The target was a bacterial PqqD family protein.

Target sequence: MNSRYYVPMNDNSVIVRADGWLTAWIDNDLMMMHAESNFYLNLSGSGGRIWELLEHPCTVPDLCNALASEFDIQPETVRPEVLAFLDQLFLRKAIDVDPPILA

Starting binder sequence: NPPNFDITVIVPGGEGDEELAAFLDEKELILLVFFNFIQFLRVILEIVRERVEAGELSEERAREIEERLREAYEAYSREVERRLQ

Folding the sequences together gives this model.
């Protein structure tokens, strides 16, 4: 199973949480554990907020617009960091992308 | 001020753990997941206690977290017992 990514996420990509992750908040840190693989992540800064927004499937613009509104900035300002964060979640198998990204 | 989004790997998942899960039958997998859930709760409780000692988390907030973890344990334990009969 190769997660190589030749087509980057784009505005049509629908982002969903992967199954099997358990979470717990400690203040502003969201601790996450994948139960079958015993893999632990900590989402810090506003990373846990992205996870909350993904409770329902979202596109990249949906996430950027929500975050931009919350921080009173432009969506294009936050977009590069959102994409980088989503790439990291994808590499850690914390999210899936629809349509699927080929390796 | 623009937001920041950070990920830290706390425990790197192993291909060995994933491979083991693939060899398990349904009941064995349920038990493995439950064991990993218990270990997750222990790690959270340890972090909570360390933050209280460091003055980074109030005792009231810690008790709220601990109560939520206890409730989660009891609910999950009941579900595991139900699934295993």
């Amino acid at each position: 199973m190769n997660s190589r990514y030749y087509v980057p996420m784009n505005d049509n990509s629908v982002i969903v949480r992967a199954d099997g992750w358990l979470t717990a908040w400690i203040d502003n840190d969201l601790m996450m554990m994948h139960a079958e693989s015993n893999f632990y992540l900590n989402l810090s800064g506003s990373g846990g907020r992205i996870w909350e927004l993904l409770e329902h499937p979202c596109t990249v613009p949906d996430l950027c617009n929500a975050l931009a509104s919350e921080f009173d900035i432009q969506p294009e300002t936050v977009r590069p960091e959102v994409l980088a964060f989503l790439d990291q979640l994808f590499l850690r198998k914390a999210i899936d992308v629809d349509p699927p990204i080929l390796a | 001020n623009p937001p920041n989004f950070d990920i830290t790997v706390i425990v790197p998942g192993g291909e060995g753990d994933e491979e083991l899960a693939a060899f398990l039958d349904e009941k064995e997998l349920i038990l493995l997941v439950f064991f990993n859930f218990i270990q997750f709760l222990r790690v959270i409780l340890e972090i909570v206690r360390e933050r209280v000692e460091a003055g980074e988390l109030s005792e009231e907030r810690a008790r709220e977290i601990e109560e939520r973890l206890r409730e989660a344990y009891e609910a999950y334990s009941r579900e595991v017992e139900r699934r295993l009969q």

Every structure and effect described here rests on computational prediction rather than measurement.

With Ile10Leu and Asn36Thr, the predicted affinity of the binder for the target fell sharply. Ile10, on the binder's strand, had lain against target Met31, Tyr40, Leu41 and Asn42. Asn36, on its second helix, had hydrogen-bonded to the backbone of target Ala35, which the shorter threonine might not reach. The mutant could not be placed reliably, so the cause was uncertain, and the starting design remained the reference.

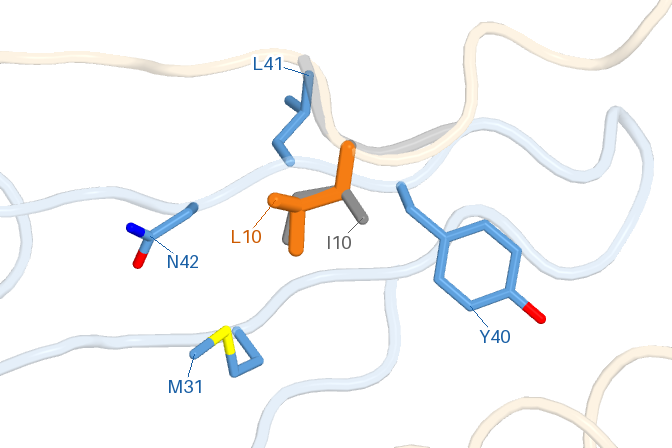
Ile10Leu beside target Met31, Tyr40, Leu41 and Asn42, with the old side chain gray, the new one orange and target residues blue. Only one of the repeated predictions is pictured each time, with dashes for its possible hydrogen bonds; the text counts only contacts that most of the models share.

The second trial's mutant carried Phe5Leu and Ala21Gln; its predicted binding was diminished. Phe5, on the binder's strand, had filled a largely hydrophobic pocket formed by target Ser46, Gly47, Ile50, Leu67, Val78, Glu81, Val82 and Phe85. Leucine no longer reached Gly47, Leu67 or Val78. The poorer filling probably outweighed a new hydrogen bond from Gln21, on the first helix, to the backbone of target Glu36.

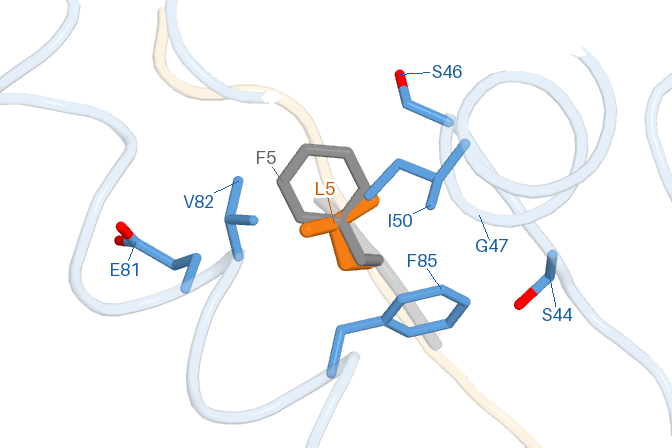
Phe5Leu among target Ser46, Ile50, Val82 and Phe85.

After Phe5Arg and Phe40Tyr, predicted binding deteriorated severely, and no dependable arrangement of the complex emerged. Arginine would bring a charge into the hydrophobic pocket. Tyrosine would add a hydroxyl where Phe40, on the binder's second helix, had nestled among target Leu22 to Ala24, Met31 to Met33 and Tyr40. Either could have been responsible.

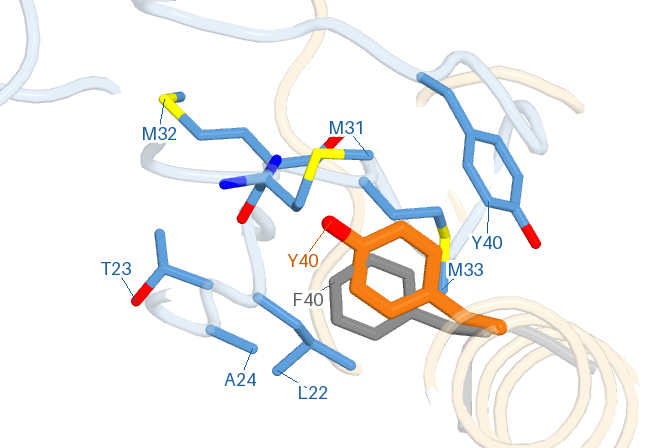
Phe40Tyr, overlaid on the earlier design's pose, near target Ala24, Met31, Met33 and Tyr40.

When the binder was modified through Ile10His and Ile47Tyr, its predicted affinity fell. His10 kept the backbone pairing and packing with target Tyr40 but lost Met31, Leu41 and Asn42, and neighbouring binder Val11 lost its backbone bond to Tyr40. On the second helix, Tyr47 retained target Ile26, reached Met31 and hydrogen-bonded to Asp29. These gains apparently did not compensate for the disturbed strand.

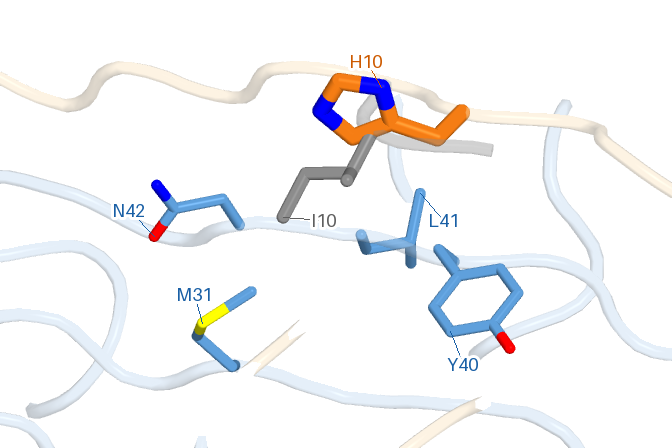
Ile10His beside target Met31, Tyr40, Leu41 and Asn42.

With Asn1Asp and Pro3Leu, predicted affinity stayed about where it was. The binder's first residue only grazed the target in either form. Leu3 kept target Val78 and exchanged Phe71 for Ile73, while binder Pro2 took over the Phe71 contact. The terminal loop seemed able to rearrange at little cost, and the mutations were not retained.

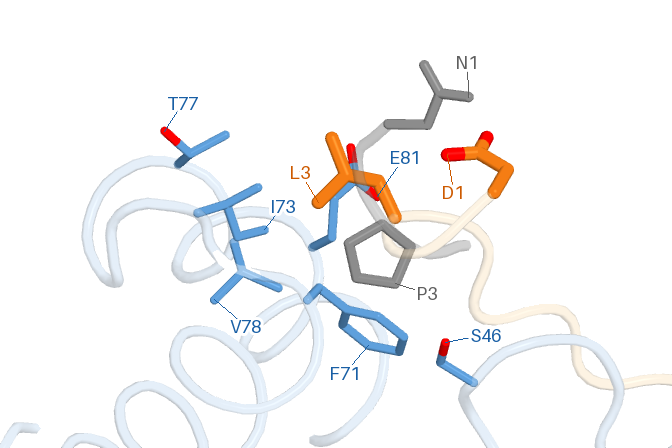
Pro3Leu and Asn1Asp near target Ser46, Phe71, Ile73 and Val78.

The next mutant combined Pro12Glu, Gly13Pro and Gly14Asp; its predicted binding was enhanced. This loop, just beyond the binder's strand, had only brushed target Ser37 to Phe39. Glu12 remained peripheral, but Pro13 now rested on Phe39, and Asp14 formed a backbone hydrogen bond with Ser37. Replacing flexible glycines may have steadied the loop and prolonged the strand pairing, although no single mutation could be credited. This design became the reference.

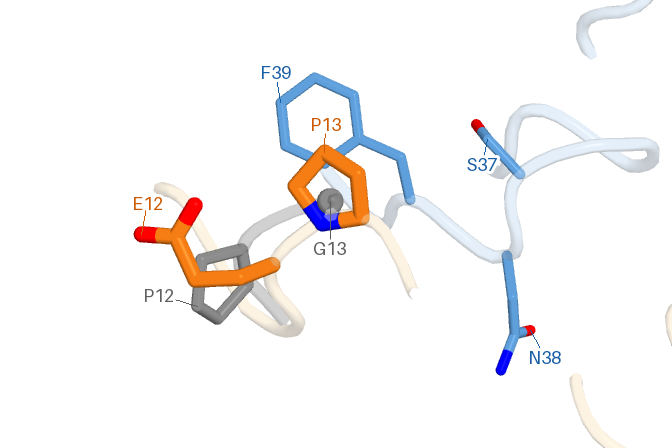
Gly13Pro and Pro12Glu beside target Ser37, Asn38 and Phe39.

Following Val9Ile, Leu29Phe and Gln39His, predicted binding deteriorated markedly. On the strand, Ile9 kept target Phe39 and Leu41 but lost Arg92. On the second helix, Phe29 lay against target Glu36 as leucine had, and His39 made firmer contact with Tyr40. These modest changes did not explain so large a decline.

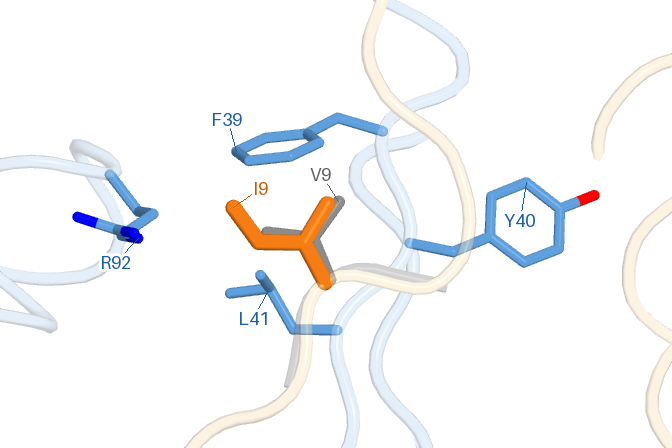
Val9Ile among target Phe39, Leu41 and Arg92.

Modification through Val11Arg and Val33Thr raised the predicted affinity. Arg11, at the end of the binder's strand, preserved valine's interactions with target Tyr40, while its longer side chain lay along Asn38 and hydrogen-bonded to that residue's backbone. Thr33, on the second helix, added target Glu36 to its contact with Ala35. Polar groups plausibly suited this polar target loop, although some hydrophobic packing was lost elsewhere. The pair was carried into the new reference.

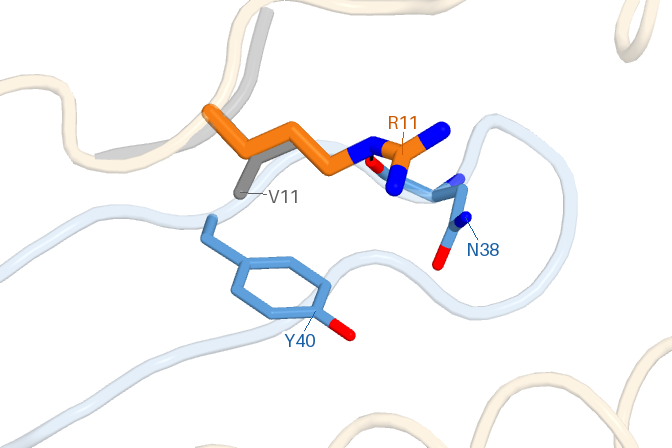
Val11Arg beside target Asn38 and Tyr40.

With Leu29Ala and Leu69Lys, predicted affinity dropped steeply. Ala29 no longer reached target Glu36, and binder Thr33 lost that contact too, while Lys69, on the third helix, settled against target Ala24. Removing two leucines may also have weakened the packing between the binder's helices, though the interface contacts could not establish this.

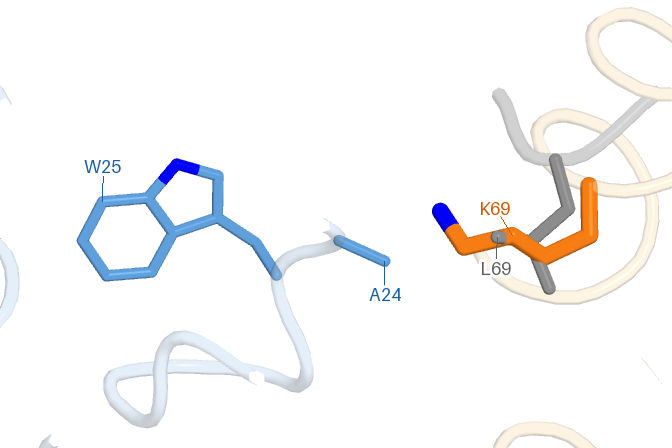
Leu69Lys near target Ala24 and Trp25.

Another mutant carried Ile10Leu and Thr33Leu; its predicted binding was enhanced. Leu10 kept target Tyr40 and Asn42 and added Leu41, perhaps fitting the target's strand more closely. Leu33 covered target Ala35 and Glu36 as threonine had, so a hydroxyl was evidently unnecessary there. Binder Leu29 lost Glu36, suggesting that this contact was dispensable. The result cast suspicion on Asn36Thr in the first trial, although the background had since changed. This design became the reference.

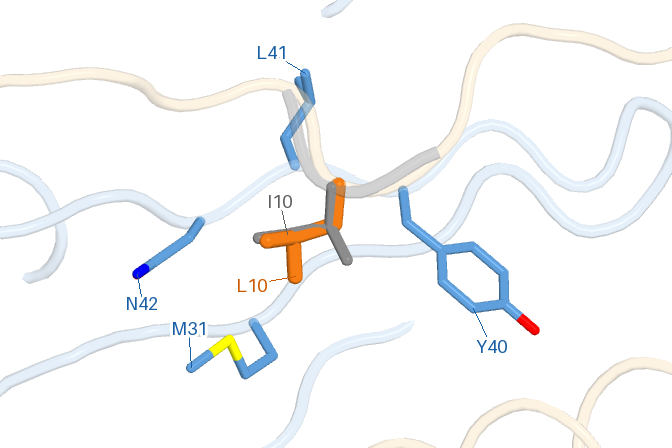
Ile10Leu near target Met31, Tyr40, Leu41 and Asn42.

After Phe5Leu, Ile7Val and Arg51Trp, predicted binding deteriorated. Leu5 again underfilled the pocket, missing target Gly47 and Val78, whereas Val7 kept isoleucine's partners, target Leu41, Leu43, Phe85, Gln88 and Leu89. Arg51, on the binder's second helix, had leaned on target Ile26 and formed a salt bridge with Asp29. Tryptophan touched both, and Met31 as well, but could not replace the charge pairing.

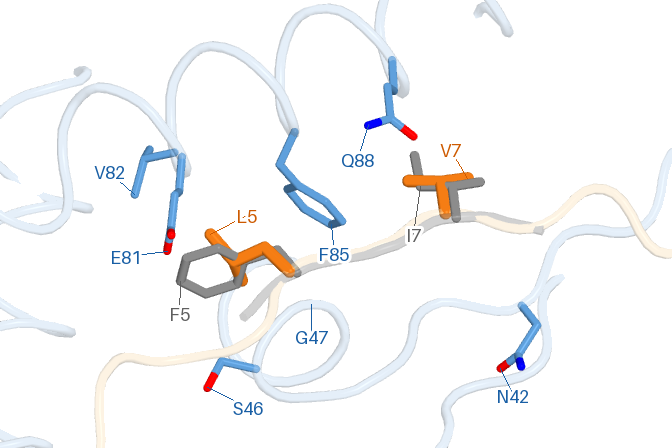
Phe5Leu and Ile7Val near target Gly47, Val82, Phe85 and Gln88.

When Pro3Glu and Arg51Gln were introduced, predicted affinity fell. Glu3 kept target Ile73 but ceded Phe71 to binder Pro2. The shorter, neutral Gln51 lost the salt bridge and scarcely reached target Ile26. Since the terminal loop had tolerated change before, position 51 was the likelier cause.

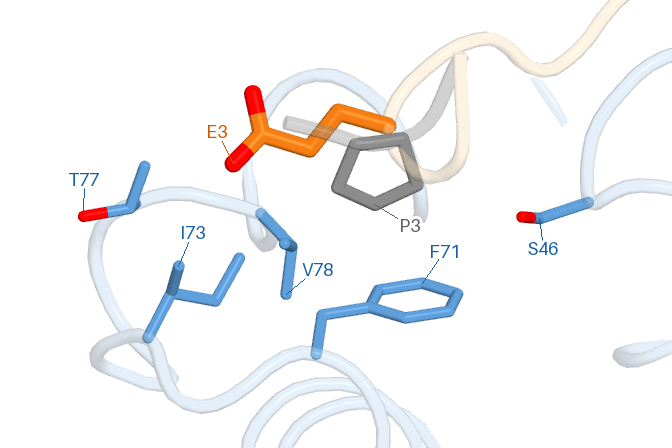
Pro3Glu near target Phe71, Ile73 and Val78.

With Phe40His and Arg61Ala, predicted affinity fell sharply, and the binder could not be positioned with confidence. Histidine would put a smaller, polar ring against the target's methionine-rich surface, while alanine would remove the salt bridge from Arg61, on the third helix, to target Asp27. Their contributions could not be separated.

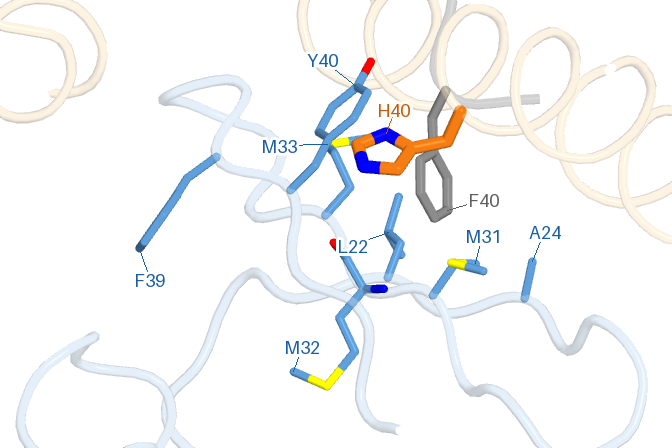
Phe40His, superposed on the earlier design's pose, among target Ala24, Met31, Met33 and Tyr40.

The following mutant carried Arg51His and Ile65Leu; its predicted binding was greatly diminished. His51 made no lasting contact with the target. Leu65, on the third helix, left target Ile26 and only skimmed Trp25, and binder Ile44 lost target Met31. The helices' hold around Ile26 and Asp29 thus appeared to loosen from several sides.

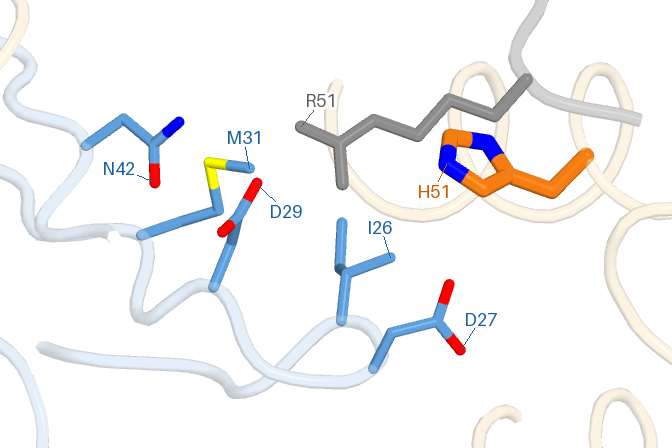
Arg51His near target Ile26, Asp27 and Asp29.

After Phe5His and Arg51Gly, predicted binding deteriorated severely. His5 lost target Gly47, Leu67, Val78 and Val82, suggesting that a small polar ring could not stand in for phenylalanine. Glycine gave up both Ile26 and Asp29 on the target and may have destabilised the second helix, where binder Val48 also lost Ile26.

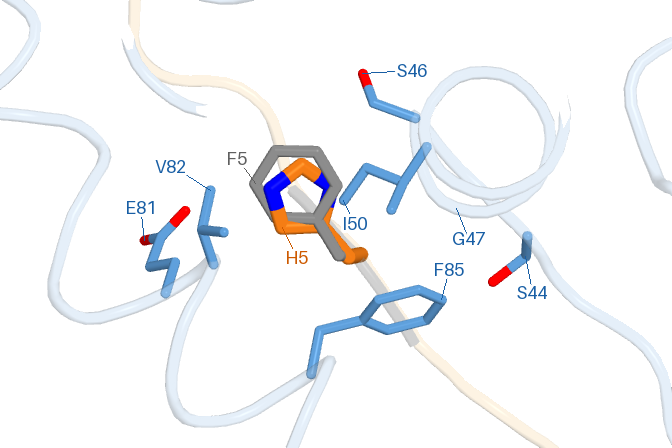
Phe5His among target Ser46, Ile50, Glu81 and Phe85.

Modification through Phe5Gln and Arg51Tyr lowered the predicted affinity. Gln5 hydrogen-bonded to the backbone of target Glu81 but lost much of the pocket's hydrophobic lining. Tyr51 kept target Ile26 and hydrogen-bonded to Asp29. These bonds may explain why the decline was milder than in the preceding trial, but the reference stood.

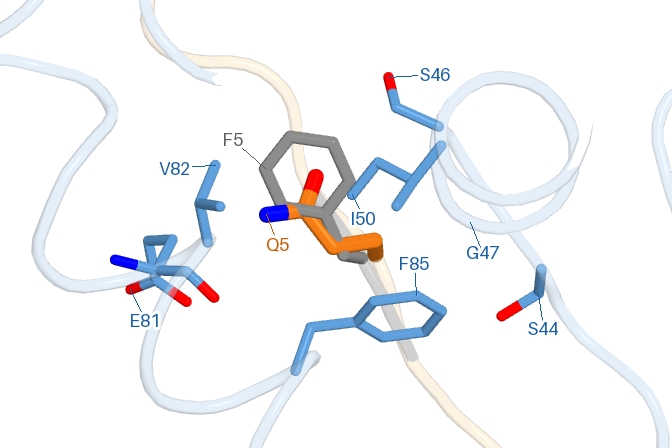
Phe5Gln among target Ser46, Ile50, Glu81 and Phe85.

The best design was that of the tenth trial, which was predicted to bind far better than the start and had a confidently modelled interface. It carried Ile10Leu, Val11Arg, Pro12Glu, Gly13Pro, Gly14Asp and Val33Leu, the last reached by way of threonine.

Final binder sequence: NPPNFDITVLREPDEGDEELAAFLDEKELILLLFFNFIQFLRVILEIVRERVEAGELSEERAREIEERLREAYEAYSREVERRLQ

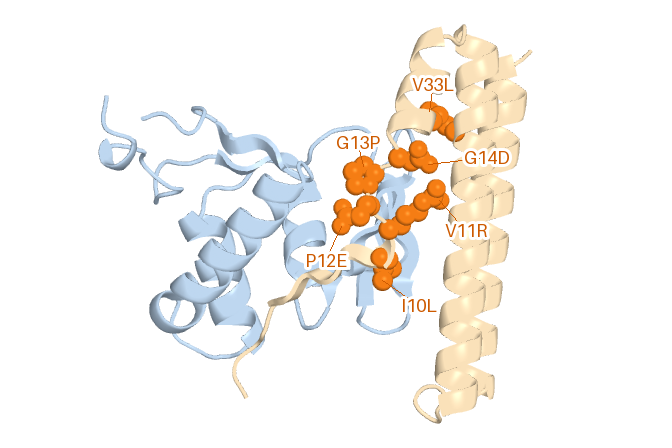
The final complex, with the target pale blue, the binder pale orange and side chains that differ from the start shown as orange spheres.

For this target, the predictions favored a binder strand paired by its backbone with target Tyr40, Asn42 and Ser44, with further bonds to Ser46 and Ser37 at either end. Along it, they favored phenylalanine at position 5 to fill the hydrophobic pocket, and aliphatic residues at 7 and 10. Every improvement included changes at binder positions 10 to 14, where leucine, a long hydrogen-bonding arginine and a Glu-Pro-Asp loop followed the target from Asn42 to Ser37.

On the helices, the favored design kept Asn36 bonded to target Ala35, Phe40 against target Met31 to Met33, aliphatic residues around target Ile26, and arginines at 51 and 61 opposite target Asp29 and Asp27. The predictions argued against smaller or polar residues at position 5, polar rings at 10 or 40, and loss of the charge at 51; designs that replaced Leu29 also fared poorly, for less clear reasons. Because mutations were always tested in combination, these preferences remained inferences, best supported at the repeatedly varied positions 5 and 51.